User: The target is a polymerase beta nucleotidyltransferase domain-containing protein from Gammaproteobacteria.

Target sequence: MKDSIAIQDALVELATHDENIAVLWLYGSRAKGTATARSDYDLAVAFRTFEKDPLERRLRPELLAQVWQDALGLAEDKLSLVDINLAPLPLAHAIIRTGRVLLANDRMRLIREEQRIGSMWEIDHLYHQRHFA

Starting minibinder, 71 residues: GSEKEALHEYRKELAIAAALLIPESEKRIPEAKRRIESGEGDQEDNRKELAESQITAPRAIKIYHKYMRQL

The two are predicted to dock like this:
């Protein structure tokens, strides 16, 4: 089994060569420094293109994880990819706040996602205070 | 708590989407073959759909099992 740094570098290399990836984040235990060797890689992606088929759109990140696991010889459940645009707000917010940007092929897209998620979080926080506090 | 609950719901939606995509991909295969054999429609599009469906179906099955084991 490859070590964690070698796997992360290999993931960045694969993502660098995928023209449909605008941004790649690492989040979860490996981003927080609490991971063990057995920990999964929790990744988030911003895709450049819009997938019209809603089933394929929802599954696109996990289909990509299968490709990467095959290419790197990793177990089938070692990688977890989410689409930043489909991630539930609490998760998306955690990704931009505590995650690490591994690759930003499109830095403008990175800025737009951070602004969008941050704004949505503030709106949700204000609504919750008014209706549930 | 809310991040963990949101991730659980997200993964449940992945399992559901995979369960729906599997039969859809399997249905696309014979339909694309039929159009290729008859010459119906754009043949480059038909061949691409066939190749993509043949790859996507087994991958969707793996995703389904991955997340069903977690539920």
């Amino acid at each position: 089994m490859k070590d964690s740094i070698a796997i992360q570098d290999a993931l960045v290399e694969l993502a660098t060569h995928d023209e449909n990836i605008a941004v790649l984040w690492l989040y979860g235990s490996r981003a927080k420094g609490t991971a063990t060797a057995r920990s999964d890689y929790d990744l988030a992606v911003a895709f450049r293109t819009f997938e019209k088929d809603p089933l394929e759109r929802r599954l696109r990140p996990e289909l990509l994880a299968q490709v990467w696991q095959d290419a790197l010889g990793l177990a089938e459940d070692k990688l977890s990819l989410v689409d930043i645009n489909l991630a539930p707000l609490p998760l998306a917010h955690a990704i931009i706040r505590t995650g690490r940007v591994l690759l930003a092929n499109d830095r403008m897209r990175l800025i737009r996602e951070e602004q969008r998620i941050g704004s949505m979080w503030e709106i949700d926080h204000l609504y919750h205070q008014r209706h549930f506090a | 708590g809310s991040e963990k609950e949101a991730l659980h719901e997200y993964r449940k939606e992945l399992a559901i989407a995979a369960a729906l995509l599997i039969p859809e991909s399997e249905k696309r295969i014979p339909e694309a073959k039929r159009r290729i054999e008859s010459g119906e429609g754009d043949q480059e599009d038909n061949r691409k759909e066939l190749a993509e469906s043949q790859i996507t179906a087994p991958r969707a099955i793996k995703i389904y099992h991955k997340y069903m084991r977690q539920l």

Where do they meet?

Advisor: The binder lays two helices against the target. Helix 1 runs from the target's P88 and P90 to its L55, R58 and L59, and reaches the acidic pair D53 and E56. Helix 2 lies along the target's E62, L63, Q66 and V67 and touches the loop carrying E76 and D77. Nothing here is measured in a lab: the structures are predicted, and each outcome is a model's judgment of the interface.

User: Each round changes the best design so far, the incumbent. What does I63Q do in helix 2?

Advisor: Predicted affinity is lower, so the starting design remains the incumbent. The binder's I63 rests against target E62 and L63, whereas glutamine keeps only E62. The hydrogen bond from binder Y67 to target E62 also goes, and helix 1 trades some contacts. A polar amide is probably a poor partner for the target's leucine.

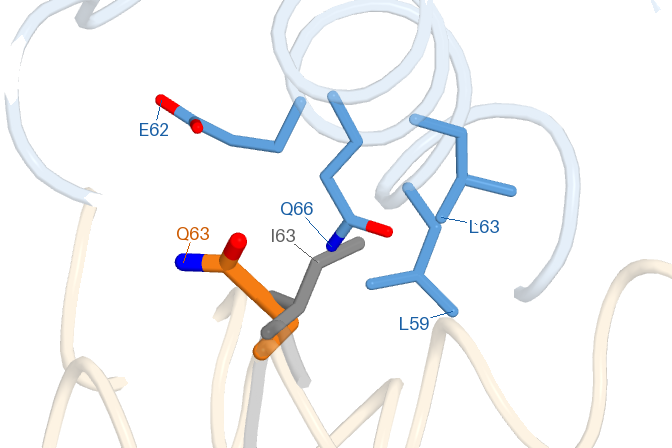
I63Q beside target L59, E62, L63 and Q66, with the old side chain gray, the new one orange and target residues blue. Dashes in these pictures mark polar contacts in a single prediction; some don't hold up in repeat predictions, and the text doesn't count them.

User: What about T56L, in the same helix?

Advisor: This raises predicted affinity and is carried forward. Threonine has no consistent contact with the target, but leucine reaches its E56 and L63. Elsewhere, binder Y10 gains a hydrogen bond to the backbone of target D83, and binder R59 a backbone hydrogen bond with target Q66. The longer, nonpolar side chain seems to fill space that threonine leaves open.

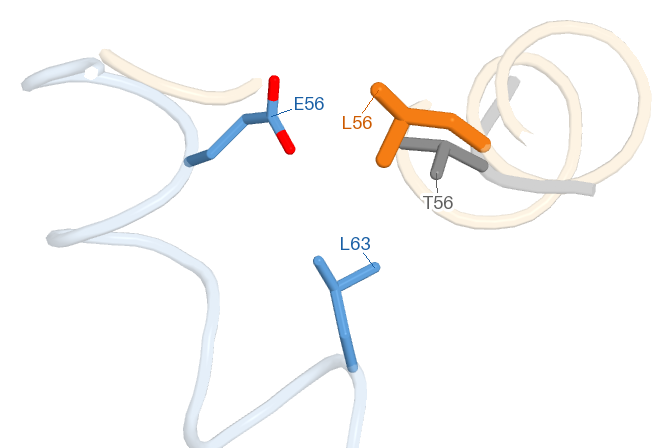
T56L with target E56 and L63.

User: And E52H on top of that?

Advisor: Predicted affinity is higher again, and H52 joins the incumbent. The glutamate has no steady partner on the target, while histidine lies against target E56 and hydrogen bonds to it. The gain may come from that bond, from removing a negative charge near an acidic residue, or from both.

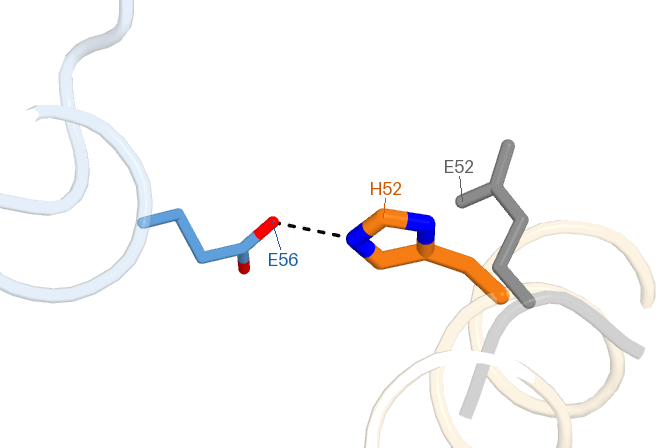
E52H with target E56.

User: How does E13Q fare in helix 1?

Advisor: Predicted affinity is about the same, so E13 stays. Although it forms a salt bridge with target R58 in the starting design, it only grazes that arginine in the incumbent. Glutamine settles against R58 with no evident benefit, suggesting that a negative charge is dispensable here.

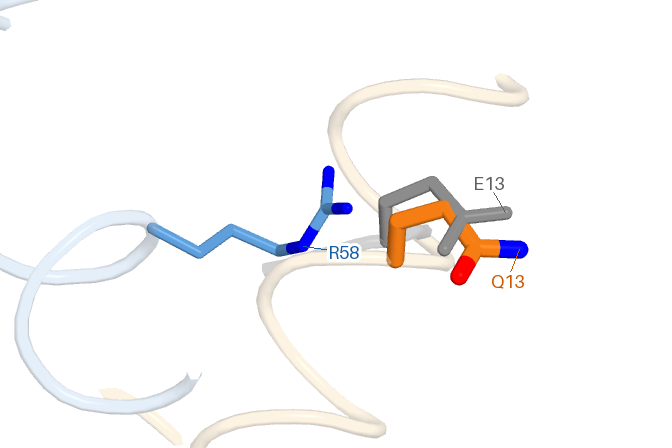
E13Q with target R58.

User: What happens when Y10V replaces a ring with a small branched side chain?

Advisor: There is little difference in predicted affinity, and the incumbent keeps Y10. Tyrosine spans target V82, L86 and P88, of which valine reaches only P88. Meanwhile, binder S2 picks up target P90 and binder L14 picks up target E62. These may offset the loss, but a residue with broad contacts is not necessarily essential.

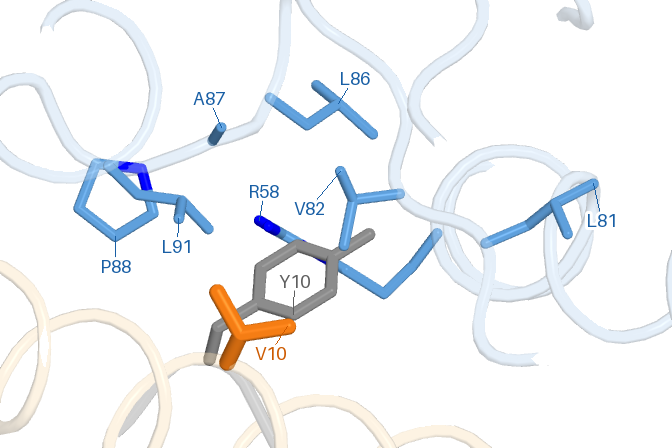
Y10V among target R58, L81, V82, L86, A87, P88 and L91.

User: And going from small to large, with A18W?

Advisor: Predicted affinity is far lower, and alanine is retained. A18, in helix 1, sits against target L59. Tryptophan touches target L55 and R58 as well, but the binder's A6, L14 and A17 lose their respective contacts with target P88, R58 and L59. The ring apparently forces the helix into another position, and new contacts near the binder's N-terminus do not make up for it.

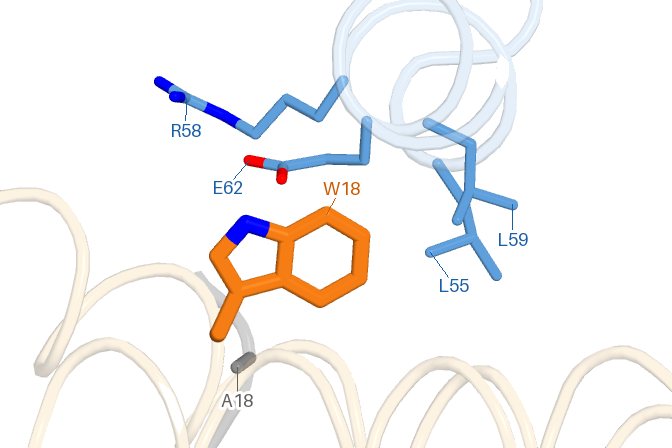
A18W with target L55, R58, L59 and E62, the old binder overlaid on the new pose.

User: What does K66Y do near the end of helix 2?

Advisor: It lowers predicted affinity, so K66 stays. Lysine forms a salt bridge with target E62, lies against D77 and donates a hydrogen bond to the backbone of L79. Tyrosine preserves only the D77 contact. This acidic part of the target seems to suit a flexible, positively charged side chain better than a neutral ring.

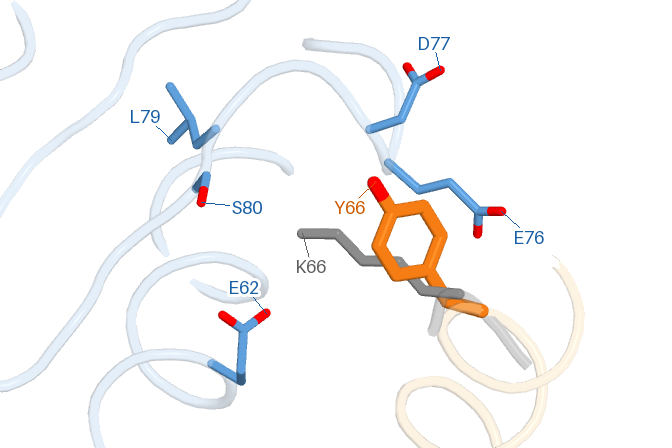
K66Y with target E62, E76, D77, L79 and S80.

User: How about R28K in helix 1?

Advisor: Predicted affinity holds roughly level, and the incumbent stands. Arginine makes salt bridges with target D53 and E56, while lysine has no lasting contact. The contacts do not explain why losing those bridges costs so little, though lysine does preserve the positive charge.

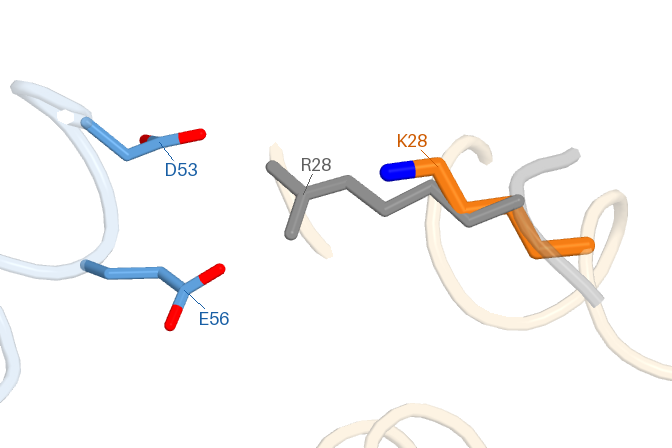
R28K with target D53 and E56.

User: Back at binder position 63, what does I63Y give?

Advisor: Much lower predicted affinity, so isoleucine remains. In the incumbent it touches target L59, E62 and L63. Tyrosine keeps these and adds a hydrogen bond to the E62 backbone, but binder K62 parts from target Q66, and binder K66 loses its bond to target L79. The ring may be too bulky for its neighbors to stay seated. With the glutamine result, this points to a need for a compact, nonpolar residue.

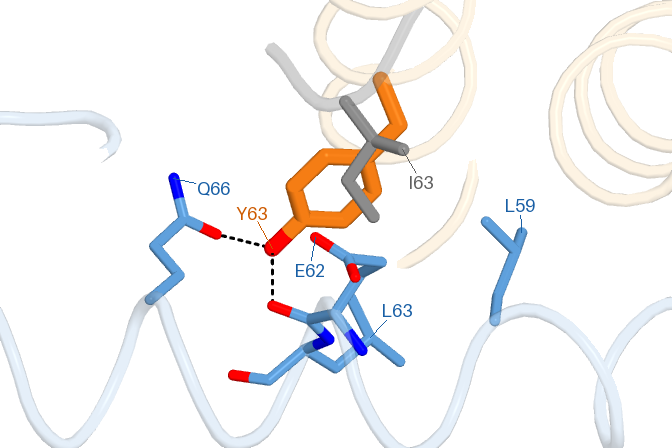
I63Y with target L59, E62, L63 and Q66.

User: What about reversing a charge in helix 1 with E24R?

Advisor: Predicted affinity is higher, making this the new incumbent. Glutamate has no stable target contact, whereas arginine forms salt bridges with target D53 and E56, taking them over from binder R28. The binder's S2 also meets target P90, and its A6 and L7 meet L91. Turning likely repulsion into attraction beside the acidic pair plausibly accounts for the gain.

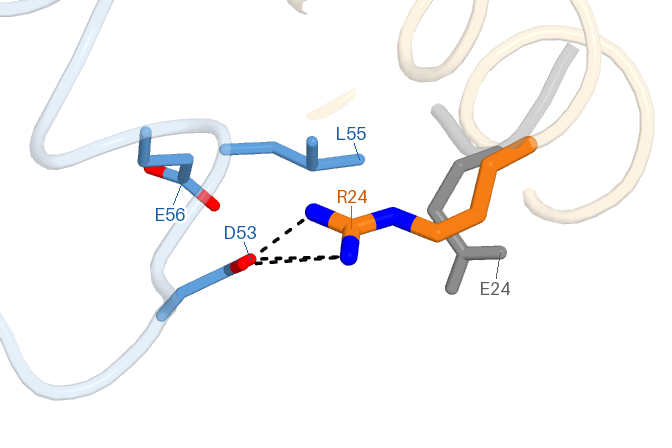
E24R with target D53, L55 and E56.

User: How does R59K compare in helix 2?

Advisor: It leaves predicted affinity essentially unchanged and is not adopted. Both residues lie against target L63 and Q66 and make a backbone hydrogen bond with Q66, although binder L21 loses touch with target L59 in the variant. The long stem that arginine and lysine share probably matters more than the kind of tip.

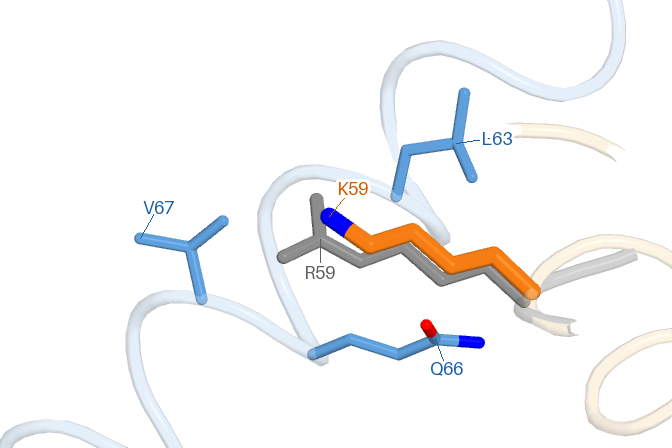
R59K with target L63, Q66 and V67.

User: And S2Y, at the start of helix 1?

Advisor: Predicted affinity is comparable, so serine stays. Either side chain touches target P90, and the larger ring finds no additional steady partner at this edge of the interface.

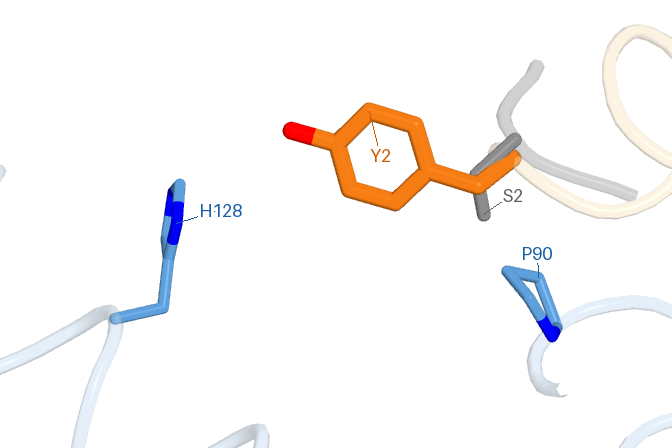
S2Y with target P90 and H128.

User: What comes of A60D in helix 2?

Advisor: Predicted affinity falls sharply, and the change is dropped. Alanine and aspartate both only brush target L59. Around them, however, binder R24 and L56 lose their contacts with target E56, and binder A17 shifts from target L59 to L55. A carboxylate is costly to shield from water, and placing one beside a leucine may unsettle this whole region.

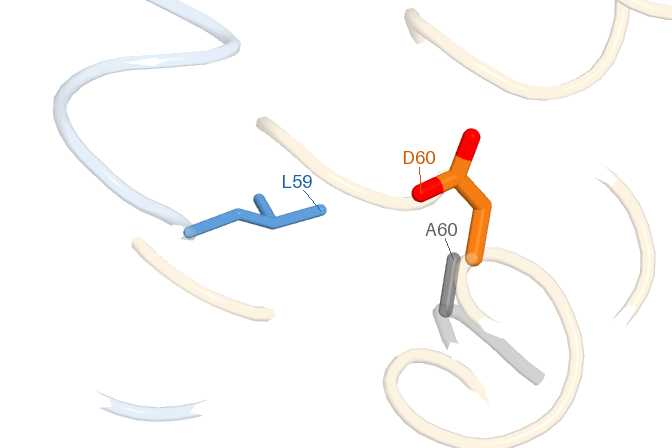
A60D with target L59.

User: What does S2V do?

Advisor: It makes no appreciable difference to predicted affinity, and S2 is kept. Valine touches target P90 just as serine and tyrosine do, so the position appears tolerant of both size and polarity.

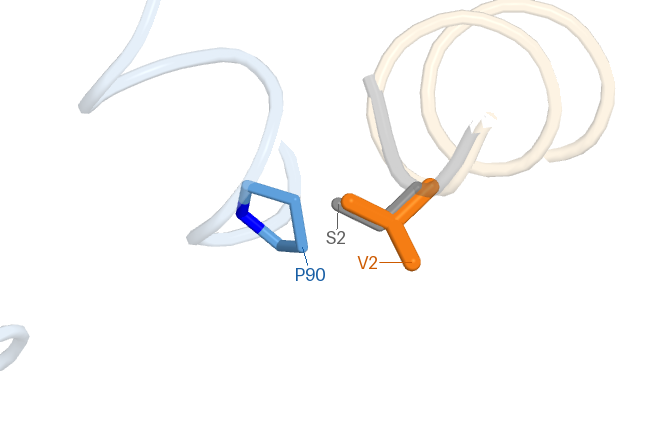
S2V with target P90.

User: How does R24Q compare with the incumbent?

Advisor: Its predicted affinity is lower, so R24 stays. The salt bridges to target D53 and E56 give way to a hydrogen bond with D53, and the start of helix 1 loses contact with target P90, L91 and A94. Binder R28 and R59 gain salt bridges to target E56 and D70, respectively, but these seem unable to replace a charge at position 24.

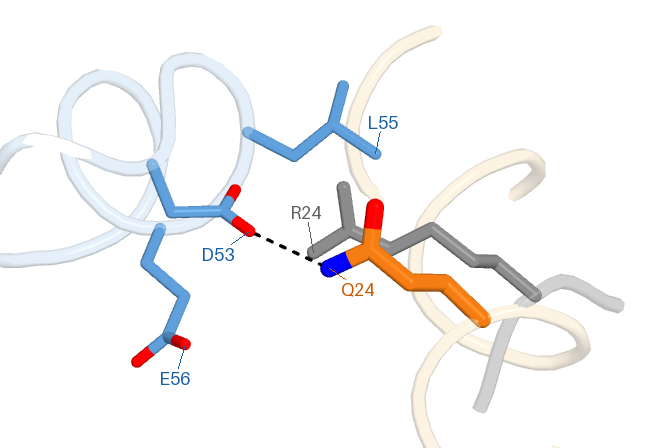
R24Q with target D53, L55 and E56.

User: And R24K?

Advisor: Lysine also gives lower predicted affinity, leaving the incumbent in place. It pairs with target D53 but not E56, while binder R28 resumes bridging both. Binder A6 also loses target L91, and binder L14 loses target E62. Charge alone appears insufficient: arginine's longer reach and broad guanidinium group probably let it engage both acids at once.

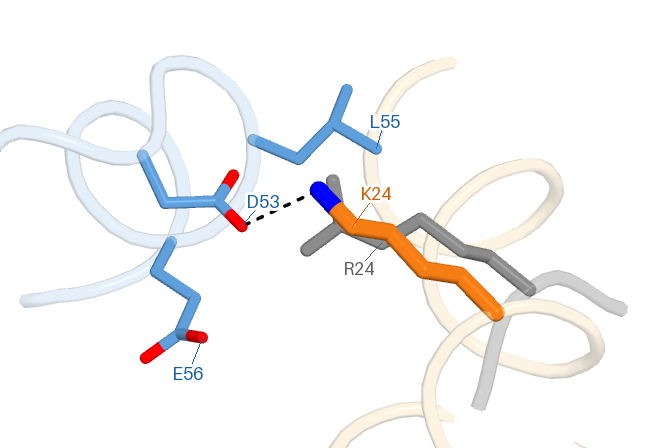
R24K with target D53, L55 and E56.

User: Which design ranks best overall?

Advisor: The one carrying T56L, E52H and E24R. Its predicted affinity is far higher than that of the starting design, and its interface is modelled with confidence.

Final sequence: GSEKEALHEYRKELAIAAALLIPRSEKRIPEAKRRIESGEGDQEDNRKELAHSQILAPRAIKIYHKYMRQL

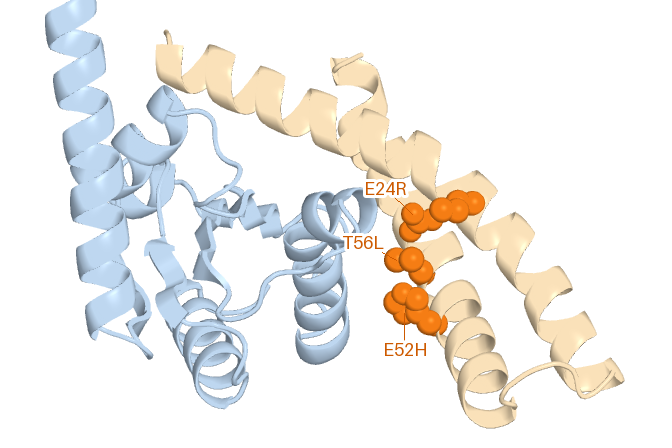
The whole final complex, with the target pale blue, the binder pale orange and the side chains that differ from the start as orange spheres.

User: So what does this target want from a binder?

Advisor: The predictions favor a close nonpolar fit over target L55, L59 and L63, flanked by partners for its acidic residues. In the binder, that means a small residue at 18, leucine at 56 and a compact hydrophobic side chain such as isoleucine at 63. Around that center, they favor arginine at 24 for target D53 and E56, histidine at 52 for target E56, and lysine at 66 for target E62 and the L79 backbone.

Binder positions 2, 10, 13, 28 and 59 tolerate the changes tried, while other contacting residues, including L14, A17, L21 and Y67, are untested. The predictions argue against bulky rings at binder positions 18 and 63, a polar amide at 63, an acid at 60, and giving up the salt bridges at 24 or 66.